Recognition of an MmcQ family protein by a designed minibinder

The target is an MmcQ family protein from Companilactobacillus: MATAITDNVFKDKKFNENKALKFGFKKTAPDQYSFQTTILDNQFNLSIGLSSNGDLTTKLIDSNGEIYNLHLDPQANGAFVNEVRTAYLDVIANISSKCFDSNVFKTKQIKAISKYIKDKYDSDLEFLWKRFPKNAIWRRPDNNKWFCLTIGLSGDKIGLESDDDIEIIDLRIETDDLEDVIDNKVFFPSYHMNKKHWYTIYLDGSLSNEELFKRIDASYDLAKK

The starting binder has 94 residues: SELTEEENNKVYLSEKQIKKFAKQLVKLMDKADDQDEAEDLAQDFLMSKELTKGEVKAILEEAIKEAKTKKAKKFLKEILKKFLSGELDLYPSQ

Folding the sequences together gives this model.
């Protein structure tokens, strides 16, 4: 069962079954996985149950076969309890790192863009900024030039009336086309990137995938040399 | 997460690290054929390092000192001008 000390360990993450099986999880039922390990030089056996939704259950058994729960109590302090808590949390953090994929993107459009770019250009998302985990880039594999960025931000940062969280992409464009494209509704002056050669698309769901892919292809072609 | 204005103006990198990045940036400027390419290369390089505003400024100023050609100095001076005016972003924010 998840507790206060494991809250948010899987935040913005999506379970990856293949990675979990490679890590050592075993499927015990539809959407249920188990993993067993030891901590503190075999002083404890740690049993972990995980669902495809990221629901976490754990059981820690000491060398006498007794259930140990003191590490779950944030009010419990002591050198040994803290040592157990640290070792326990290290295992959970390792599972989060190795058995889950990033899931910071909210919109279907970003997910479709990511698949399109991977399928056509063999380019993977790069998450460059720990302070901005919702921001990522694609670069051409052949020359390493950036051709698409995805950014999560408050809508007021591009002039929307709402401060709700939104997703945008930045794409390259011919300078002469900027005046005809910018409408400040879906197509905005570039956020962060050089406004002379880049523009921003607000991913509000209004554009077809076909139009988005066409614009991504144009940006890729402009990222030459 | 965002930095405060005070934190974002600070330089946390050592002088040695600033010189190292400045020399790498000069090499990129030497490869650029025009100002547009120089700006693309500088943005790719600096933005990817998760620097503060103050660190970007320090690296650009050091790179101007380190540049050996008039072409590279010209590219870097224009990049610094655009960065300070807000026309060119070279660090992550918001």
């Amino acid at each position: 069962m998840a507790t206060a000390i494991t809250d948010n360990v899987f935040k913005d993450k999506k379970f990856n079954e293949n990675k979990a099986l490679k890590f050592g999880f075993k499927k015990t039922a539809p959407d249920q996985y188990s993993f067993q390990t030891t901590i503190l030089d075999n002083q404890f056996n740690l049993s972990i149950g995980l669902s495809s939704n990221g629901d976490l259950t754990t059981k820690l058994i000491d060398s006498n076969g007794e259930i140990y729960n003191l590490h779950l109590d944030p009010q419990a302090n002591g050198a040994f309890v803290n040592e157990v808590r640290t070792a326990y949390l290290d295992v959970i953090a390792n599972i989060s790192s190795k058995c889950f994929d990033s899931n910071v993107f909210k919109t279907k459009q970003i997910k479709a863009i990511s698949k399109y770019i991977k399928d056509k250009y063999d380019s993977d998302l790069e998450f460059l900024w720990k302070r901005f985990p919702k921001n990522a880039i694609w670069r051409r594999p052949d020359n390493n030039k950036w051709f698409c960025l995805t950014i999560g931000l408050s809508g007021d940062k591009i002039g929307l009336e709402s401060d709700d969280d939104i997703e945008i992409i930045d794409l390259r464009i011919e300078t002469d086309d900027l005046e005809d494209v910018i409408d400040n509704k879906v197509f905005f002056p570039s956020y962060h990137m050089n406004k002379k050669h880049w523009y921003t698309i607000y991913l509000d769901g209004s554009l077809s995938n076909e139009e988005l892919f066409k614009r991504i292809d144009a940006s890729y072609d402009l990222a030459k040399k | 997460s965002e930095l405060t204005e005070e934190e974002n103006n600070k330089v946390y990198l050592s002088e040695k690290q600033i010189k190292k990045f400045a020399k790498q940036l000069v090499k990129l400027m030497d490869k650029a054929d025009d100002q547009d390419e120089a700006e693309d290369l500088a943005q790719d390089f600096l933005m990817s390092k998760e620097l503060t505003k103050g660190e970007v400024k320090a690296i650009l100023e050091e790179a101007i000192k380190e540049a050996k050609t008039k072409k590279a100095k010209k590219f870097l001076k224009e990049i610094l001008k655009k960065f300070l005016s807000g026309e060119l972003d070279l660090y992550p924010s918001q």

The site consists mostly of target loops, where aromatic and nonpolar side chains (W129, F132, W146, M193) lie among basic and polar ones. The binder's third helix runs along this surface, placing D40 at target R172, Q43 at M193 and M47 at W146. Binder E50 and the N-terminus meet the target loop around R131, while the C-terminal loop reaches target H192.

All structures and binding outcomes here are computed, not measured. Each variant is compared with its parent, the best design up to that point.

With E50W, the binder is predicted to hold the target far less firmly. In the parent, this loop glutamate lies against target W129, K130 and R131, hydrogen bonds to the backbone of K130 and R131, and forms a salt bridge with R131. The variant has no reliable bound arrangement, plausibly because a bulky indole cannot stand in for a carboxylate here.

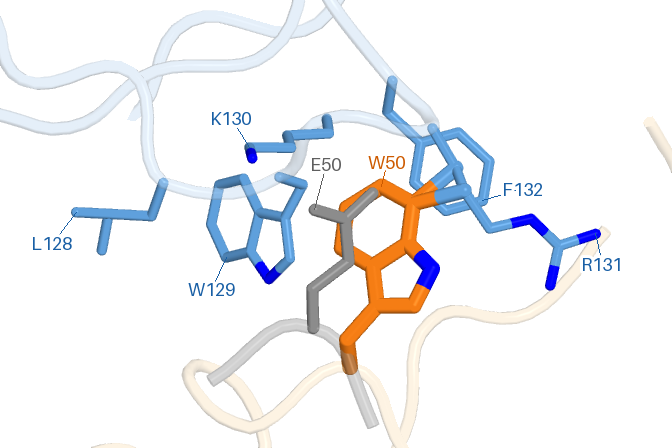
E50W beside target W129, K130 and R131, with the old side chain in gray, the new one in orange and target residues in blue. Each close-up shows one of several predicted models, with close polar atoms joined by dashes; the text follows the consensus of the predictions, so the two can differ.

For the E37A variant, predicted binding is about the same, and the parent stays. Neither glutamate nor alanine at this helix 3 position keeps a steady contact with the target, so shortening the side chain appears to cost little.

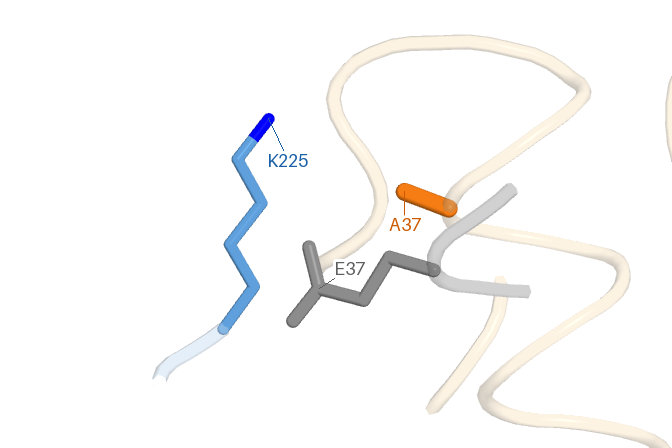
E37A, shown with target K225.

The D40G variant is modelled to engage the target far less strongly than the parent. It removes the carboxylate that pairs with target R172, and no dependable complex emerges. Loss of that salt bridge is the likely cause, although glycine may also loosen helix 3.

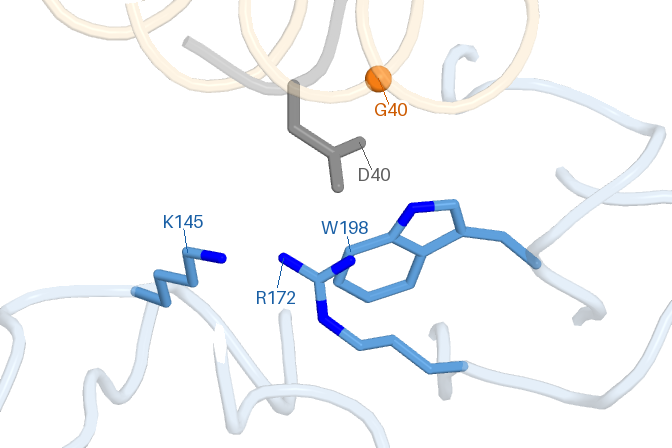
D40G near target K145, R172 and W198.

With M47L, the binder is predicted to hold the target more firmly, and this variant becomes the parent. Like methionine, leucine rests on target W146 and hydrogen bonds through its backbone to W129. Elsewhere, the backbone of binder Q94 gains a hydrogen bond to target K157. The local contacts do not explain the gain, though the less flexible leucine may be easier to order on binding.

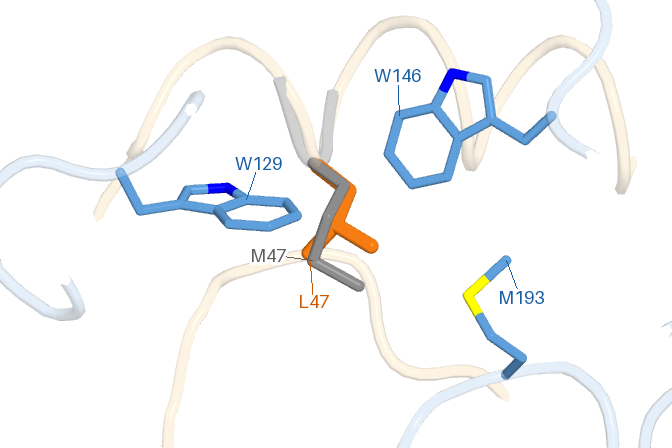
M47L among target W129, W146 and M193.

For the L47F variant, computed binding is worse. The ring keeps leucine's contacts and also reaches the target's W129 and H192 to pack against them, but binder Q94 loses its bond to target K157. Touching more surface need not mean fitting better, and the larger ring may shift neighbouring parts of the interface.

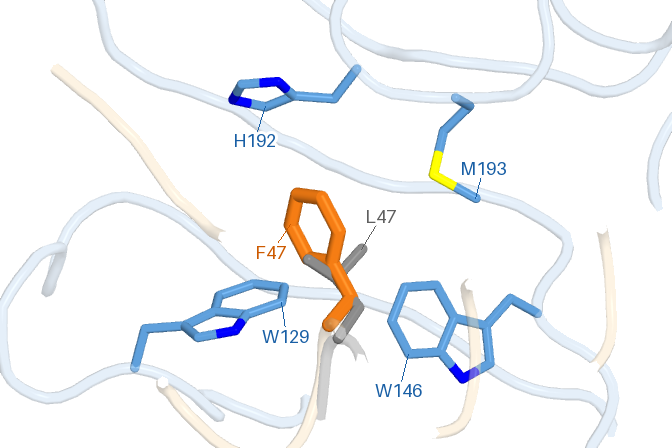
L47F among target W129, W146, H192 and M193.

The Q43E variant is predicted to engage the target more strongly than the parent, and the mutation is carried forward. Glutamate still lies against target M193 and adds a hydrogen bond to the backbone of N194, a good partner for a carboxylate. Binder L47 now touches target M193, binder L88 reaches N194, and the backbone of binder Y91 replaces D89 in bonding to target H192. The benefit may therefore extend from helix 3 to the C-terminal loop.

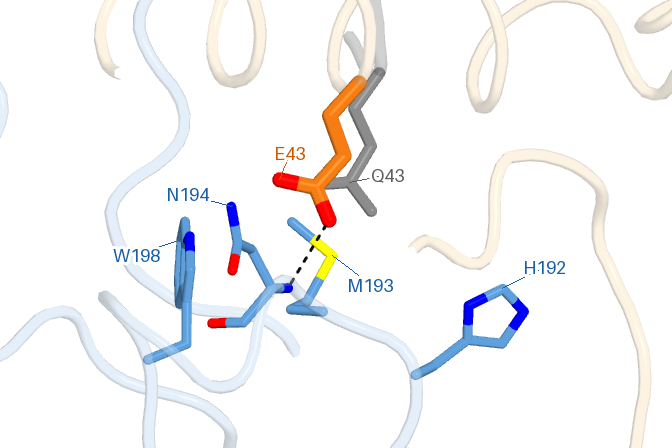
Q43E beside target H192, M193, N194 and W198.

With L88I, the binder is expected to hold the target less firmly. Leucine in this loop leans on target N194, whereas isoleucine makes no lasting contact, and the bond from binder Y91 to target H192 disappears. The side chains are isomers, which points to shape as the cause.

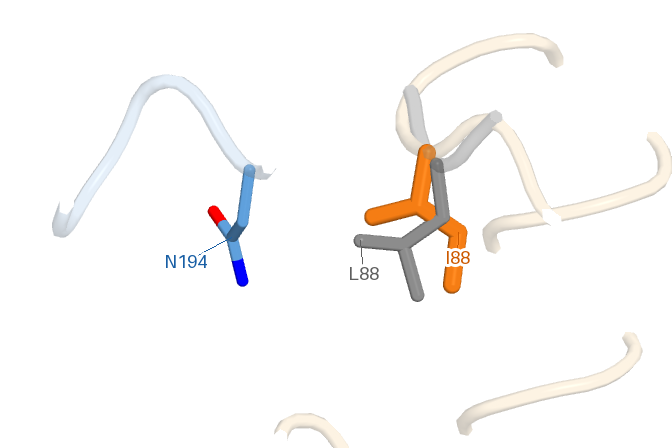
L88I, shown with target N194.

For the E37H variant, predicted binding is about the same, and the mutation is not kept. In the current parent, binder E37 forms a salt bridge with target K225. Histidine instead lies against that lysine and hydrogen bonds to its backbone. Binder E39 gains a salt bridge to target K196 while binder D36 loses its hydrogen bond to target H197, and these exchanges seem to balance.

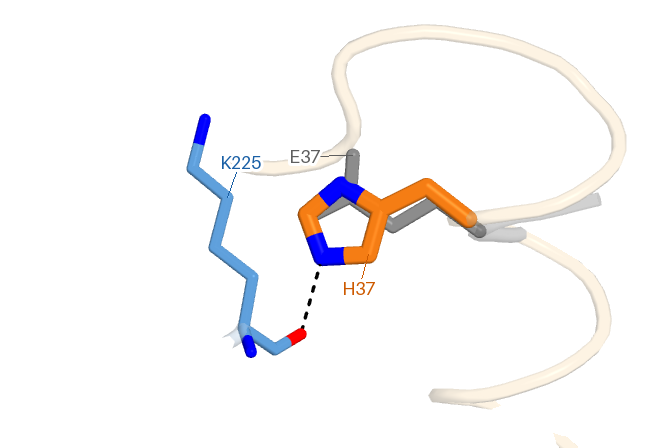
E37H, shown with target K225.

The D44W variant is computed to engage the target less strongly than the parent. Aspartate and tryptophan at this helix 3 position both touch target W146, so the contacts leave the decline unexplained. The much larger side chain finds no new partner.

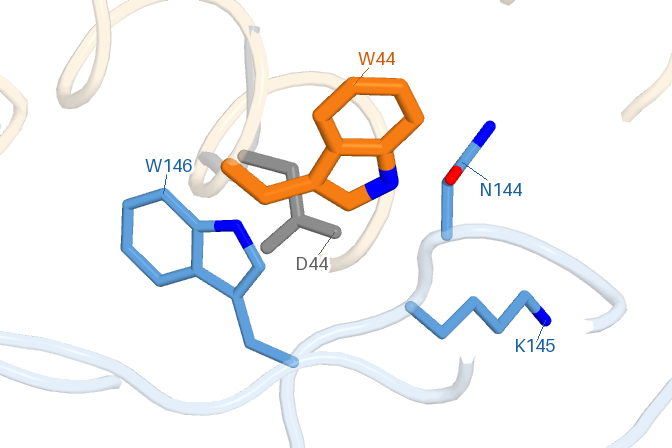
D44W beside target N144, K145 and W146.

With L47I, the binder is predicted to hold the target far less firmly. Leucine sits against target W146 and M193, its backbone bonded to W129, but the variant cannot be placed with confidence. Isoleucine branches closer to the main chain, which probably suits this helical position and its surroundings poorly.

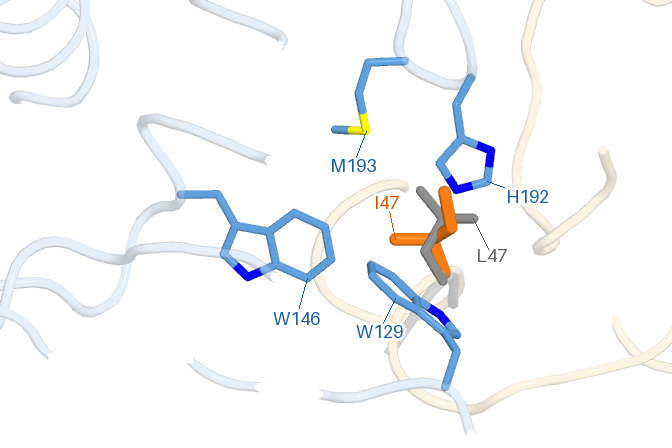
L47I among target W129, W146, H192 and M193.

For the E2F variant, modelled binding is worse. Either side chain in the N-terminal loop touches target F132. Binder E50 gains contact with target R131, but hydrogen bonds are lost from binder S1 to R131, Y91 to H192 and Q94 to N135. Accommodating the ring may unsettle both ends of the binder.

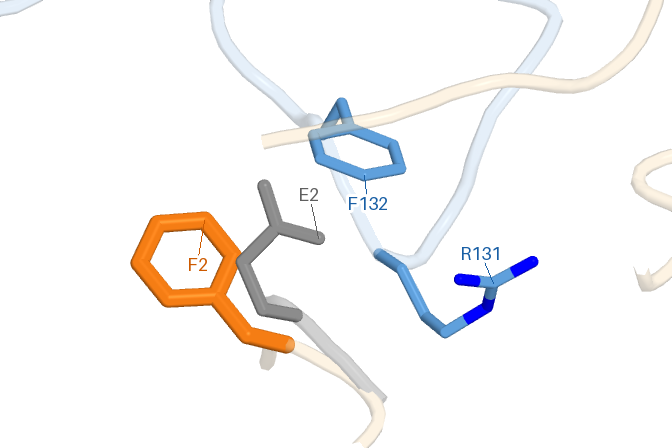
E2F beside target R131 and F132.

The E43V variant is predicted to engage the target less strongly than the parent. Valine touches target W146 as well as M193, but its side chain cannot hydrogen bond to the N194 backbone. Binder L47 leaves target M193, D89 again replaces Y91 in bonding to target H192, and E50 gains contact with target R131. This partial reversal of the Q43E changes suggests that the bond to N194 helps organize the region.

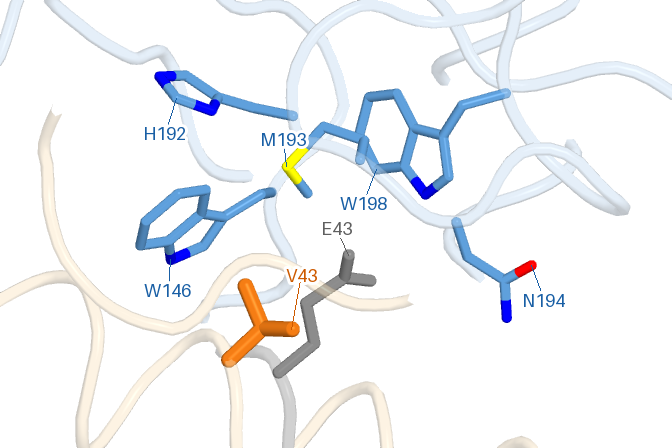
E43V near target W146, M193 and N194.

With L47H, the binder is expected to hold the target far less firmly. No convincing bound structure is found once a polar imidazole replaces the leucine against target W146 and M193. Taken together, the variants at 47 suggest a need for both nonpolar character and a particular shape.

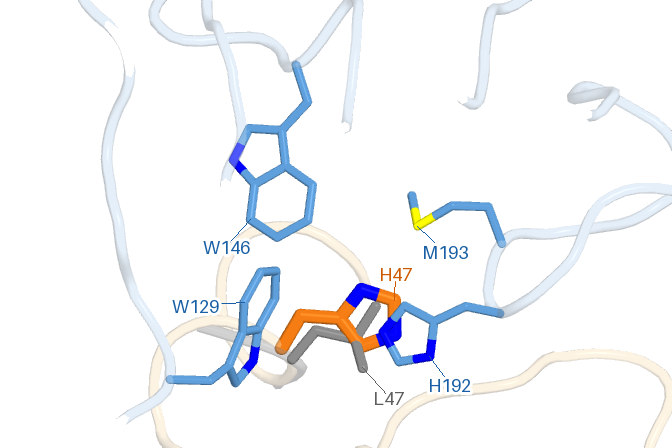
L47H among target W129, W146, H192 and M193.

For the D44Q variant, predicted binding is far better, and it becomes the parent. Glutamine keeps the contact with target W146 and adds hydrogen bonds to the backbone of N144 and W146. It is a methylene longer than aspartate, and its amide can both donate and accept. That combination probably lets it pair with main-chain groups that neither aspartate nor tryptophan engages.

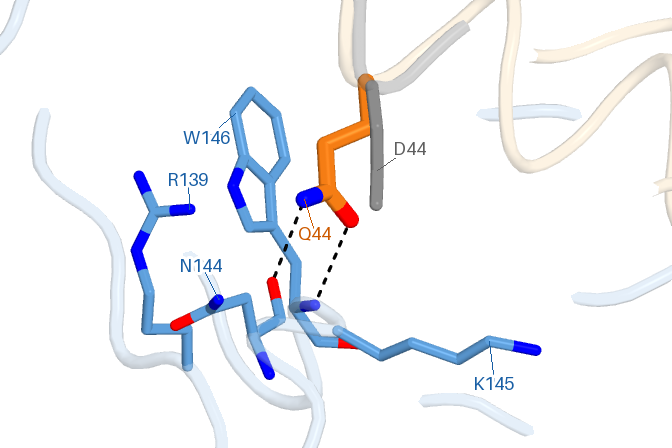
D44Q beside target R139, N144, K145 and W146.

The D89K variant is modelled to engage the target about as strongly as the parent, which is retained. Lysine lies against target H192, as aspartate does. Tolerance of the reversal suggests that charge matters little at this loop position.

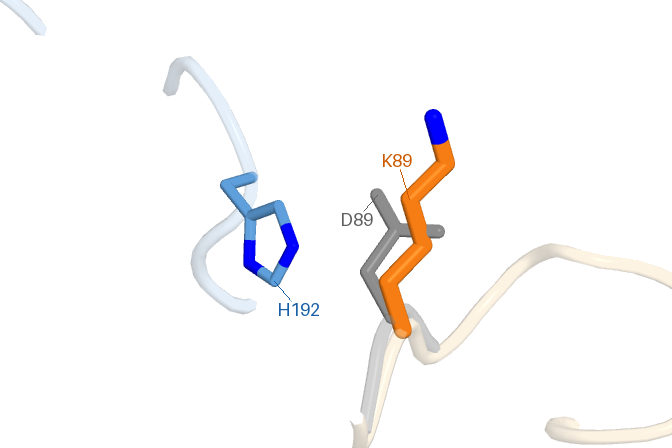
D89K, shown with target H192.

With Q94W, the binder is predicted to hold the target about as firmly, and glutamine stays. The terminal glutamine touches target F132 and hydrogen bonds to N135 and the G152 backbone. Tryptophan gives up those bonds and spreads over target W129, F132, N135, I151, Y191 and H192, while its backbone keeps the bond to K157 and adds another to Y191. Binder E2 gains a salt bridge to target K157, and L47 trades target M193 for W129 and H192. The broader packing apparently only offsets what is lost.

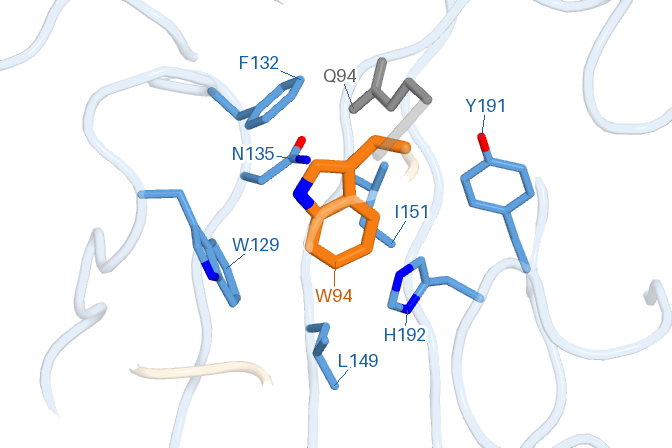
Q94W among target W129, F132, N135, I151, Y191 and H192.

For the D40R variant, computed binding is far worse. The mutation replaces the salt-bridge partner of target R172 with a longer, positively charged side chain, and no trustworthy placement results. Repulsion may contribute, but the similar result with glycine implicates loss of the carboxylate itself.

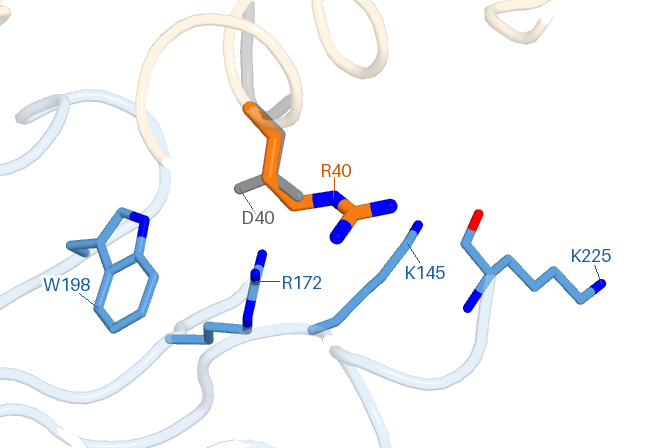
D40R laid onto the parent's pose, with target K145, R172, W198 and K225.

The E50D variant is predicted to engage the target about as strongly as the parent and is not adopted. In this parent, glutamate touches target W129 and K130 and bonds to the backbone of K130 and R131. The shorter aspartate keeps the W129 contact and forms a salt bridge with R131 instead. Given the result with tryptophan, an acidic group seems to matter more than its exact reach.

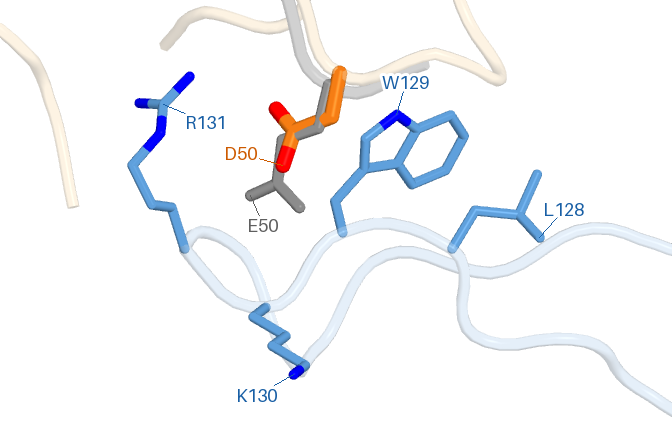
E50D beside target L128, W129, K130 and R131.

The best design carries Q43E, D44Q and M47L, and is predicted to bind far better than the start, with a confidently modelled interface: SELTEEENNKVYLSEKQIKKFAKQLVKLMDKADDQDEAEDLAEQFLLSKELTKGEVKAILEEAIKEAKTKKAKKFLKEILKKFLSGELDLYPSQ

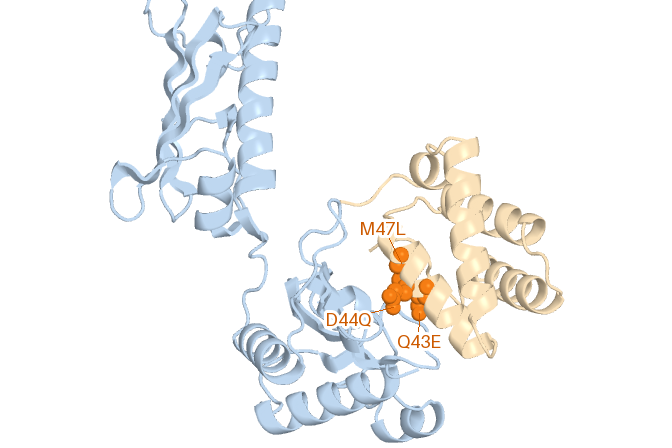
The final complex, with the target in pale blue, the binder in pale orange and side chains that differ from the start as orange spheres.

The predictions favor an interface carried by helix 3. They call for aspartate at binder position 40 to pair with target R172, glutamate at 43 to reach the N194 backbone, glutamine at 44 to bond with the backbone of N144 and W146, and leucine at 47 to fit against W146 and M193. Beyond the helix, they favor either acidic residue at 50, facing the target loop from W129 to R131, leucine over isoleucine at 88, and glutamate over phenylalanine at 2. Binder positions 37, 89 and 94 tolerate the replacements tried.

The changes to avoid are removing the acid at 40, placing valine at 43, putting a beta-branched or ring-bearing side chain at 47, and introducing tryptophan at 44 or 50. Although the site is rich in aromatic residues, none of the added aromatic rings improves predicted binding. The models favor polar side chains that reach the target's exposed loop backbone, arranged beside a well-fitted leucine.